Student: The target is a bacterial MoaD/ThiS family protein: MSKISETAADKPHKEIILEYYGAIRESRGISRESVMTCAEDIDELFKELASQNLIPYPRNILSVAINDEFGSFSSVIKNGDKVVFMTPVAGG

The starting nanobody, numbered sequentially along its chain, is: QVQLVESGGGLVQPGGRLRLSCAASGFIRNIFLVQWYRQSPGTERELVAAIFIFNGVTDYGDSVKGRFTISRDNAKTTVYLEMNSLKPEDTATYYCSARRRSREYWGRGTQVTVSS

Predicted structure:
């Protein structure tokens, strides 16, 4: 029995491409992955990833890019978006 | 149109150093990220270094960390890879790539050979 559709109250799932650089890449052990998420913005996405210990850095030192443009934690996520979280500079 | 040209490759002895350049023409602003990759025969392409142009954040492959330095010169739209303490294992074709608005551009590569 397959599901017919999501209910109107459910947030739609999105496929997001995460790219990892620097200390985050070292922590993750991979440079890129796809995730499915219901997060509506970067802040919600970050909270999901942090709760899974996938990005073990506090939000206040991170910057974010979406589709090769500088973004913010309030930026809205769309299906297919490429998201990068960046630490300032490891070692410098 | 965007063109990337690598230069600075060559033959060098172990322990030596080289400076690679990646020059972009056809666009100057809005480059998001420049990366250096390398590939030797029989291996998969490997990330060497990356720099986010607008804020200077860098990343390095584990095998070159501490020996290689990526940097930029915004006045000339050129990115450099300073390679120090070169080893025979660094022998490869080095490629630069640039990403801009979700498009990726590649150069043709420059050969680096580390041999006595």
């Amino acid at each position: 029995m397959s599901k017919i559709s999501e209910t109107a109250a459910d947030k739609p799932h999105k496929e997001i491409i995460l790219e990892y650089y620097g200390a985050i890449r070292e922590s993750r052990g991979i440079s890129r992955e796809s995730v499915m998420t219901c997060a509506e913005d970067i802040d919600e996405l970050f909270k999901e990833l942090a709760s899974q210990n996938l990005i073990p850095y506090p939000r206040n030192i991170l910057s974010v890019a979406i589709n090769d443009e500088f973004g913010s934690f309030s930026s809205v996520i769309k299906n297919g978006d490429k998201v990068v979280f960046m630490t300032p500079v490891a070692g410098g | 149109q965007v063109q990337l040209v690598e230069s600075g490759g060559g033959l060098v002895q172990p322990g030596g150093r080289l400076r690679l350049s990646c020059a972009a023409s056809g666009f100057i602003r809005n480059i998001f990220l420049v990366q250096w990759y390398r590939q030797s025969p029989g291996t998969e392409r490997e990330l060497v270094a990356a720099i986010f142009i607008f804020n200077g954040v860098t990343d390095y492959g584990d095998s070159v960390k501490g020996r290689f330095t990526i940097s930029r010169d915004n006045a000339k739209t050129t990115v450099y890879l300073e390679m120090n303490s070169l080893k025979p294992e660094d022998t490869a074709t080095y490629y630069c790539s640039a990403r801009r608005r979700s498009r990726e551009y590649w150069g043709r590569g420059t050969q680096v050979t580390v041999s006595s």

Where do they meet?

Tutor: The target offers strand residues including Glu19, Ala65, Val84 and Met86, loop residues including Tyr21, Gly22 and Asn67 through Phe70, and helical Arg25 and Glu26. All structures and outcomes here are predicted by computation, and no binding is measured.

Student: Does the binder hold on more or less tightly after D59Y?

Tutor: Less tightly, the prediction suggests. In CDR2, Asp59 forms a salt bridge with target Arg25 and a hydrogen bond to the Gly22 backbone. Tyrosine lacks the charge, and its placement is uncertain.

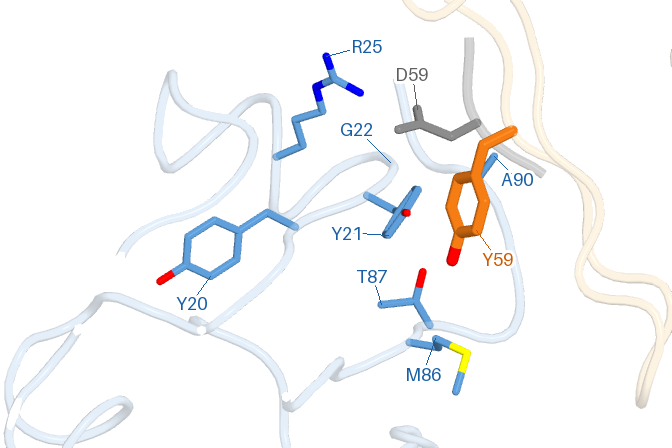
D59Y near target Tyr21, Gly22 and Arg25, with the old side chain gray, the new one orange and target residues blue. Each close-up shows one of several predicted models, with close polar atoms joined by dashes; the text counts only contacts that most of the models share.

Student: How does L33K compare with the current lead?

Tutor: Its predicted affinity falls short. CDR1's Leu33 rests against target Tyr21. No reliable arrangement emerges for lysine, whose charge may suit this nonpolar contact poorly.

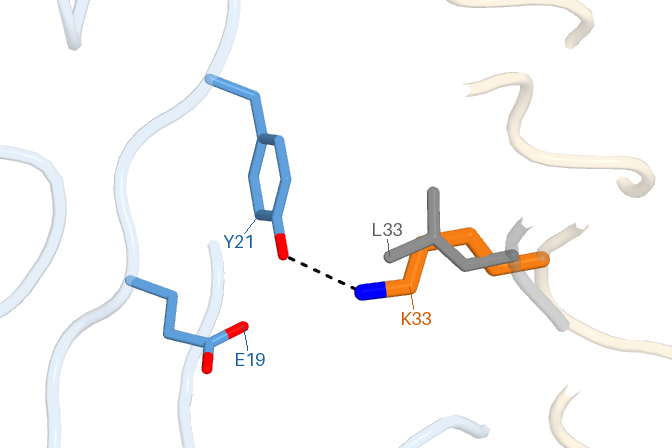
L33K with target Glu19 and Tyr21.

Student: Does F32H make the binder stickier?

Tutor: No, less sticky, as modelled. Phe32, also in CDR1, lies against target Ala65 and Asp68. Histidine may be too polar here, though its contacts are unresolved.

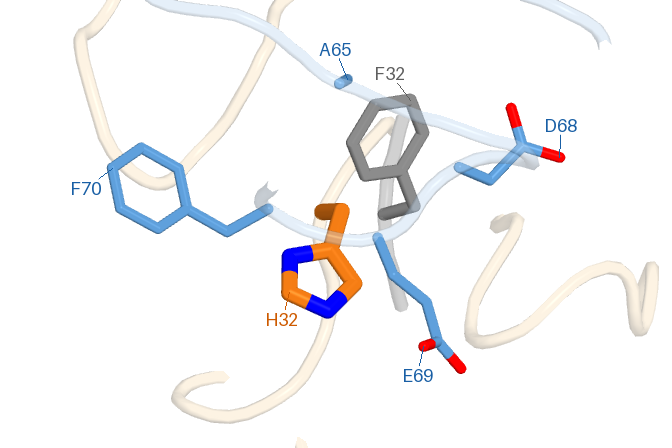
F32H with target Ala65, Asp68 and Phe70.

Student: With D59E, is binding tightened or loosened?

Tutor: Loosened, by the look of the prediction. Glutamate keeps the charge but adds a carbon, which could misalign the bonds to target Gly22 and Arg25. The structure is too uncertain to confirm that.

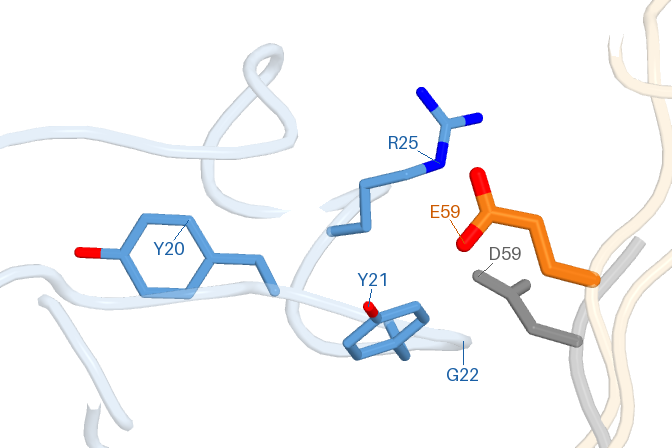
D59E with target Gly22 and Arg25.

Student: Is binding stronger or weaker after F52Y?

Tutor: Much weaker, the model suggests. CDR2's Phe52 nestles against target Tyr21 and Met86. The mutant has no dependable placement; perhaps the added hydroxyl lacks room or a polar partner.

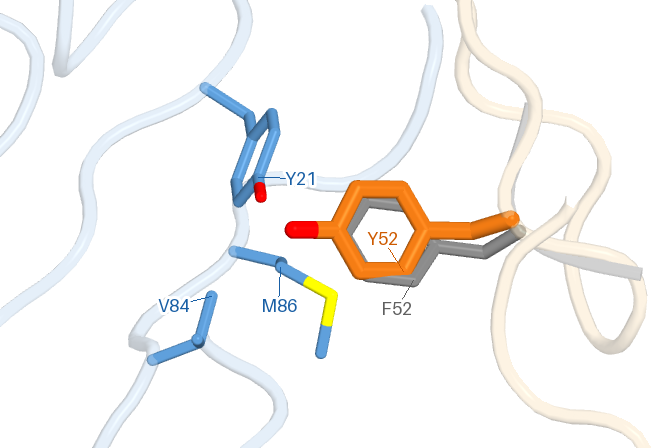
F52Y with target Tyr21, Val84 and Met86.

Student: How does F32V measure up?

Tutor: It trails the lead in predicted affinity. Valine is nonpolar but short, and may not reach target Ala65 and Asp68 as the ring does. Its own contacts remain uncertain.

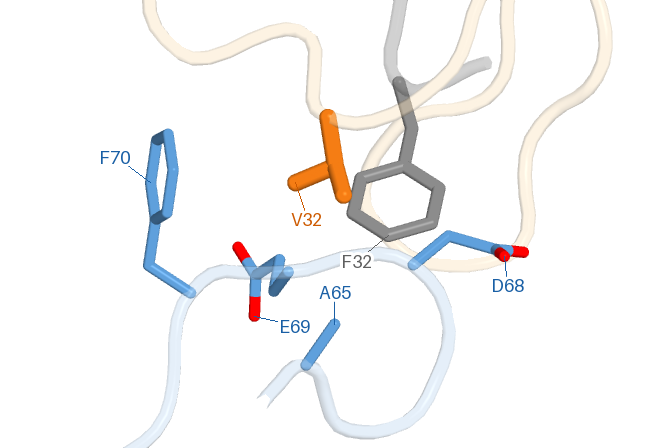
F32V with target Ala65, Asp68 and Phe70.

Student: Is the R99E mutant stickier?

Tutor: No, it is predicted to be far less sticky. CDR3's Arg99 forms salt bridges with target Glu19 and Asp68 and hydrogen-bonds to Tyr21, despite nearby Lys82. Glutamate would probably repel those acids, and no convincing complex emerges.

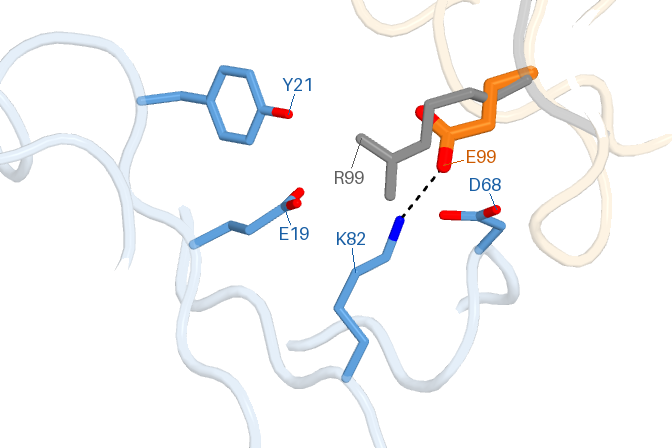
R99E with target Glu19, Tyr21, Asp68 and Lys82.

Student: Does N55I tighten or loosen binding?

Tutor: It tightens predicted binding, and this mutant becomes the current lead. CDR2's Asn55 only grazes target Ser63 and Met86, whereas isoleucine settles against Phe70 and Met86, plausibly burying more nonpolar surface. Binder Phe32 also gains contact with target Met86, binder Phe52 with Val84, and binder Arg101 with Glu69.

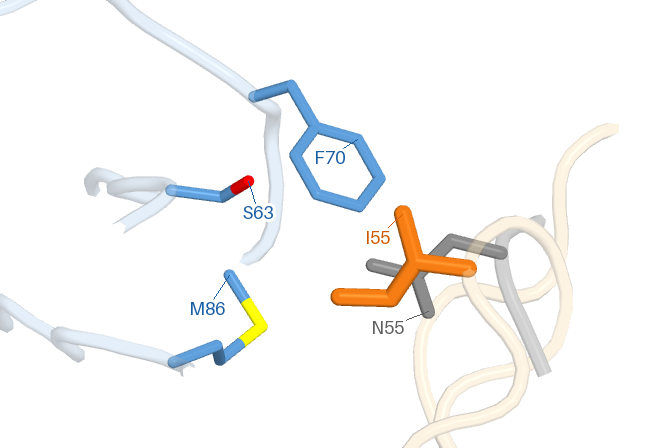
N55I with target Ser63, Phe70 and Met86.

Student: Does the binder hold more or less firmly after F52W?

Tutor: Far less firmly, as computed. Tryptophan keeps the contacts with target Tyr21, Val84 and Met86 and adds Ala65. However, binder Phe32 loses target Ala65 and Met86 while picking up Glu69, so the larger ring may crowd its neighbor. Like tyrosine, it may simply be too big.

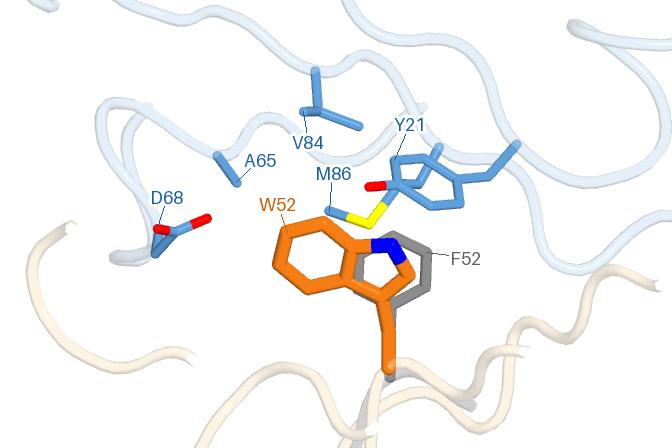
F52W with target Tyr21, Ala65, Val84 and Met86.

Student: How does R103I compare with the lead?

Tutor: It matches it closely in predicted affinity, and the lead stays. CDR3's Arg103 just brushes target Asp68 and isoleucine makes no lasting contact, so little seems at stake.

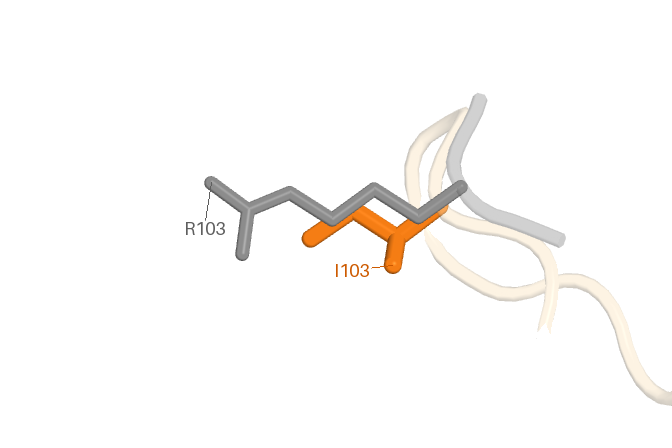
R103I, with no target residue close enough to draw.

Student: Does L33G add stickiness?

Tutor: No, predicted stickiness drops sharply, with no trustworthy placement. Glycine removes the side chain that meets target Tyr21. Together with lysine, this suggests a need for nonpolar bulk.

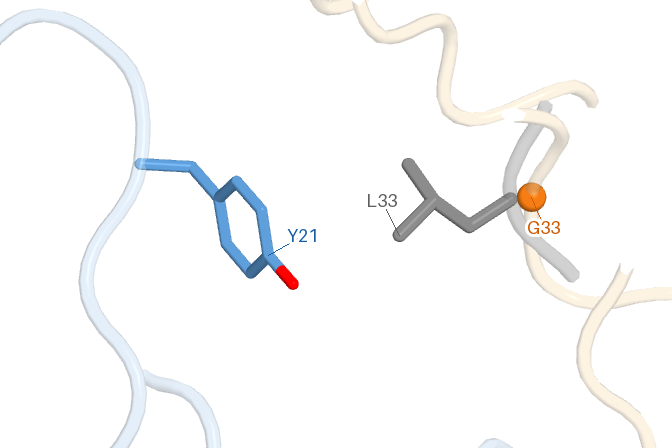
L33G with target Tyr21.

Student: With D59L, is the grip tighter or looser?

Tutor: Much looser in the model, and the arrangement is uncertain. Leucine is near aspartate in size but can neither pair with target Arg25 nor hydrogen-bond to Gly22. Given the tyrosine and glutamate mutants, both charge and length probably matter.

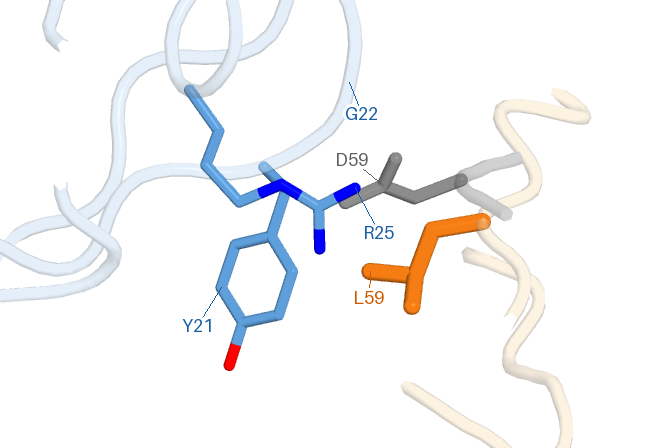
D59L with target Tyr21, Gly22 and Arg25.

Student: Is binding stronger or weaker after F32L?

Tutor: Stronger, by prediction, so the lead now carries N55I/F32L. Leucine keeps target Ala65, Asp68 and Phe70 but gives up Met86. Binder Arg101 gains a backbone hydrogen bond with target Asp68, while binder Arg99 loses its bond to Tyr21. Leucine may let CDR3 settle while being longer than valine and less polar than histidine, though those were tested before N55I.

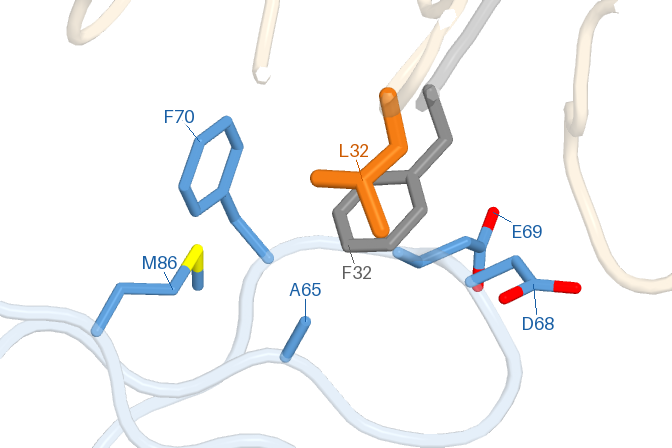
F32L with target Ala65, Asp68, Phe70 and Met86.

Student: Where does R99F stand against this lead?

Tutor: Far below it in predicted affinity. Here Arg99 pairs with target Glu19 and leans on Asp68. Phenylalanine gives no reliable complex and, like glutamate, lacks the positive charge these acids seem to favor.

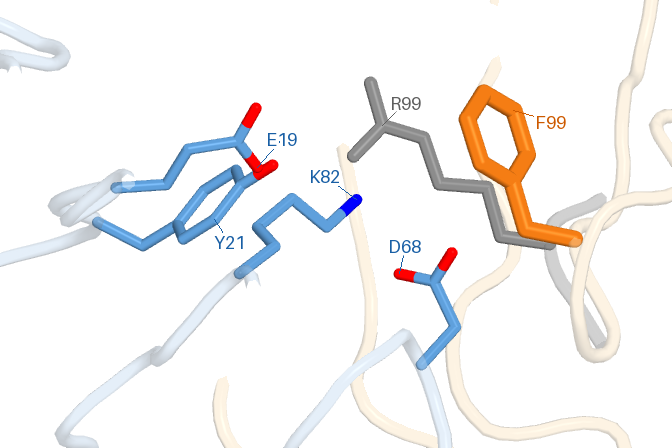
R99F with target Glu19, Tyr21, Asp68 and Lys82.

Student: Does I55N make it stickier?

Tutor: No, far less sticky, as computed. Isoleucine's contact with target Phe70 and Met86 gives way to asparagine skimming Ser63, Met86 and Val89. Binder Phe54 gains target Phe70 and binder Arg99 regains Tyr21, but binder Arg101 and Ser102 lose their backbone bonds to target Asp68 and Asn67. Isoleucine evidently still matters alongside Leu32.

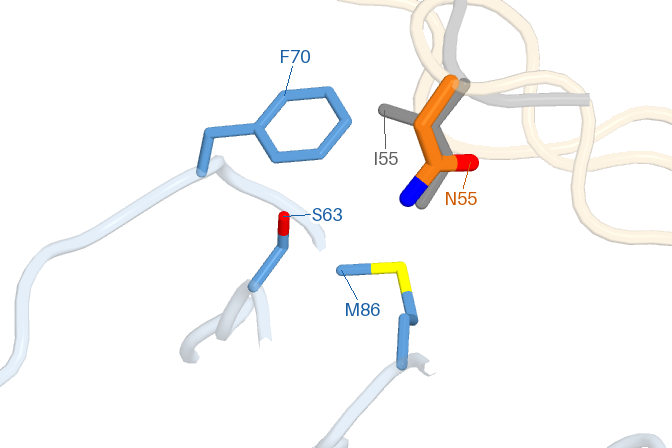
I55N with target Ser63, Phe70 and Met86.

Student: Does V57L tighten or loosen things?

Tutor: It tightens predicted binding and joins the lead. CDR2's Val57 is only loosely near target Met86, Thr87 and Pro88. Leucine sits against Met86, its extra length presumably closing a gap.

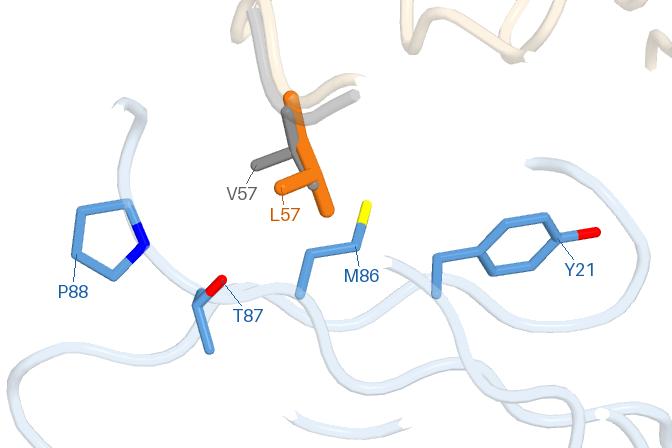
V57L with target Met86, Thr87 and Pro88.

Student: Does the binder hold more or less tightly after R101G?

Tutor: Far less tightly, the prediction says. Glycine keeps the backbone bond to target Asp68 but loses arginine's packing and salt bridge with Glu69. Binder Ser102 also loses its hydrogen bonds to target Asn67, perhaps because CDR3 becomes more flexible.

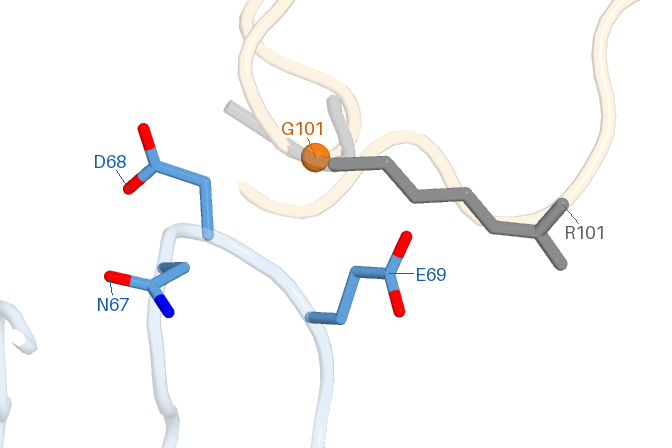
R101G with target Asn67, Asp68 and Glu69.

Student: Which design is best overall?

Tutor: The F32L/N55I/V57L mutant, predicted to bind far better than the start, with a confidently modelled interface: QVQLVESGGGLVQPGGRLRLSCAASGFIRNILLVQWYRQSPGTERELVAAIFIFIGLTDYGDSVKGRFTISRDNAKTTVYLEMNSLKPEDTATYYCSARRRSREYWGRGTQVTVSS

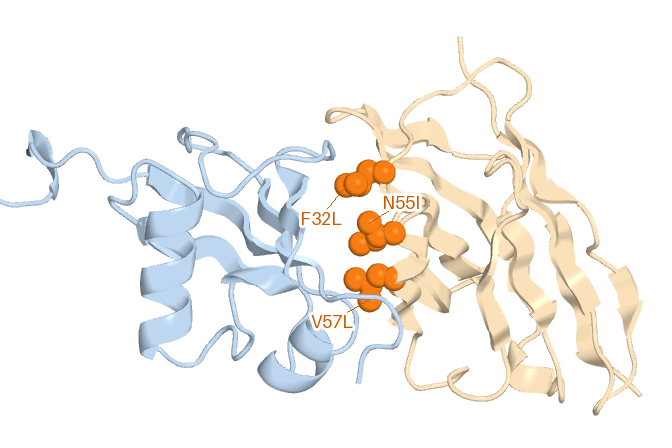
The final complex, target pale blue and binder pale orange, with side chains that differ from the start as orange spheres.

Student: What does this target want from a binder?

Tutor: The predictions favor well-fitted nonpolar side chains flanked by matching charges. Binder Leu33 and Phe52 cover target Tyr21, with Phe52 also reaching Val84 and Met86. Binder Leu32, Ile55 and Leu57 together cover target Ala65, Phe70 and Met86. Around them, binder Asp59 pairs with target Arg25 and the Gly22 backbone, binder Arg99 with Glu19, and binder Arg101 with Glu69, while CDR3's backbone bonds to target Asn67 and Asp68.

The predictions disfavor enlarging binder Phe52, placing polar or undersized residues at 32, 33 or 55, removing the arginines at 99 or 101, and replacing Asp59, even with glutamate. Position 103 appears tolerant, judging from one substitution.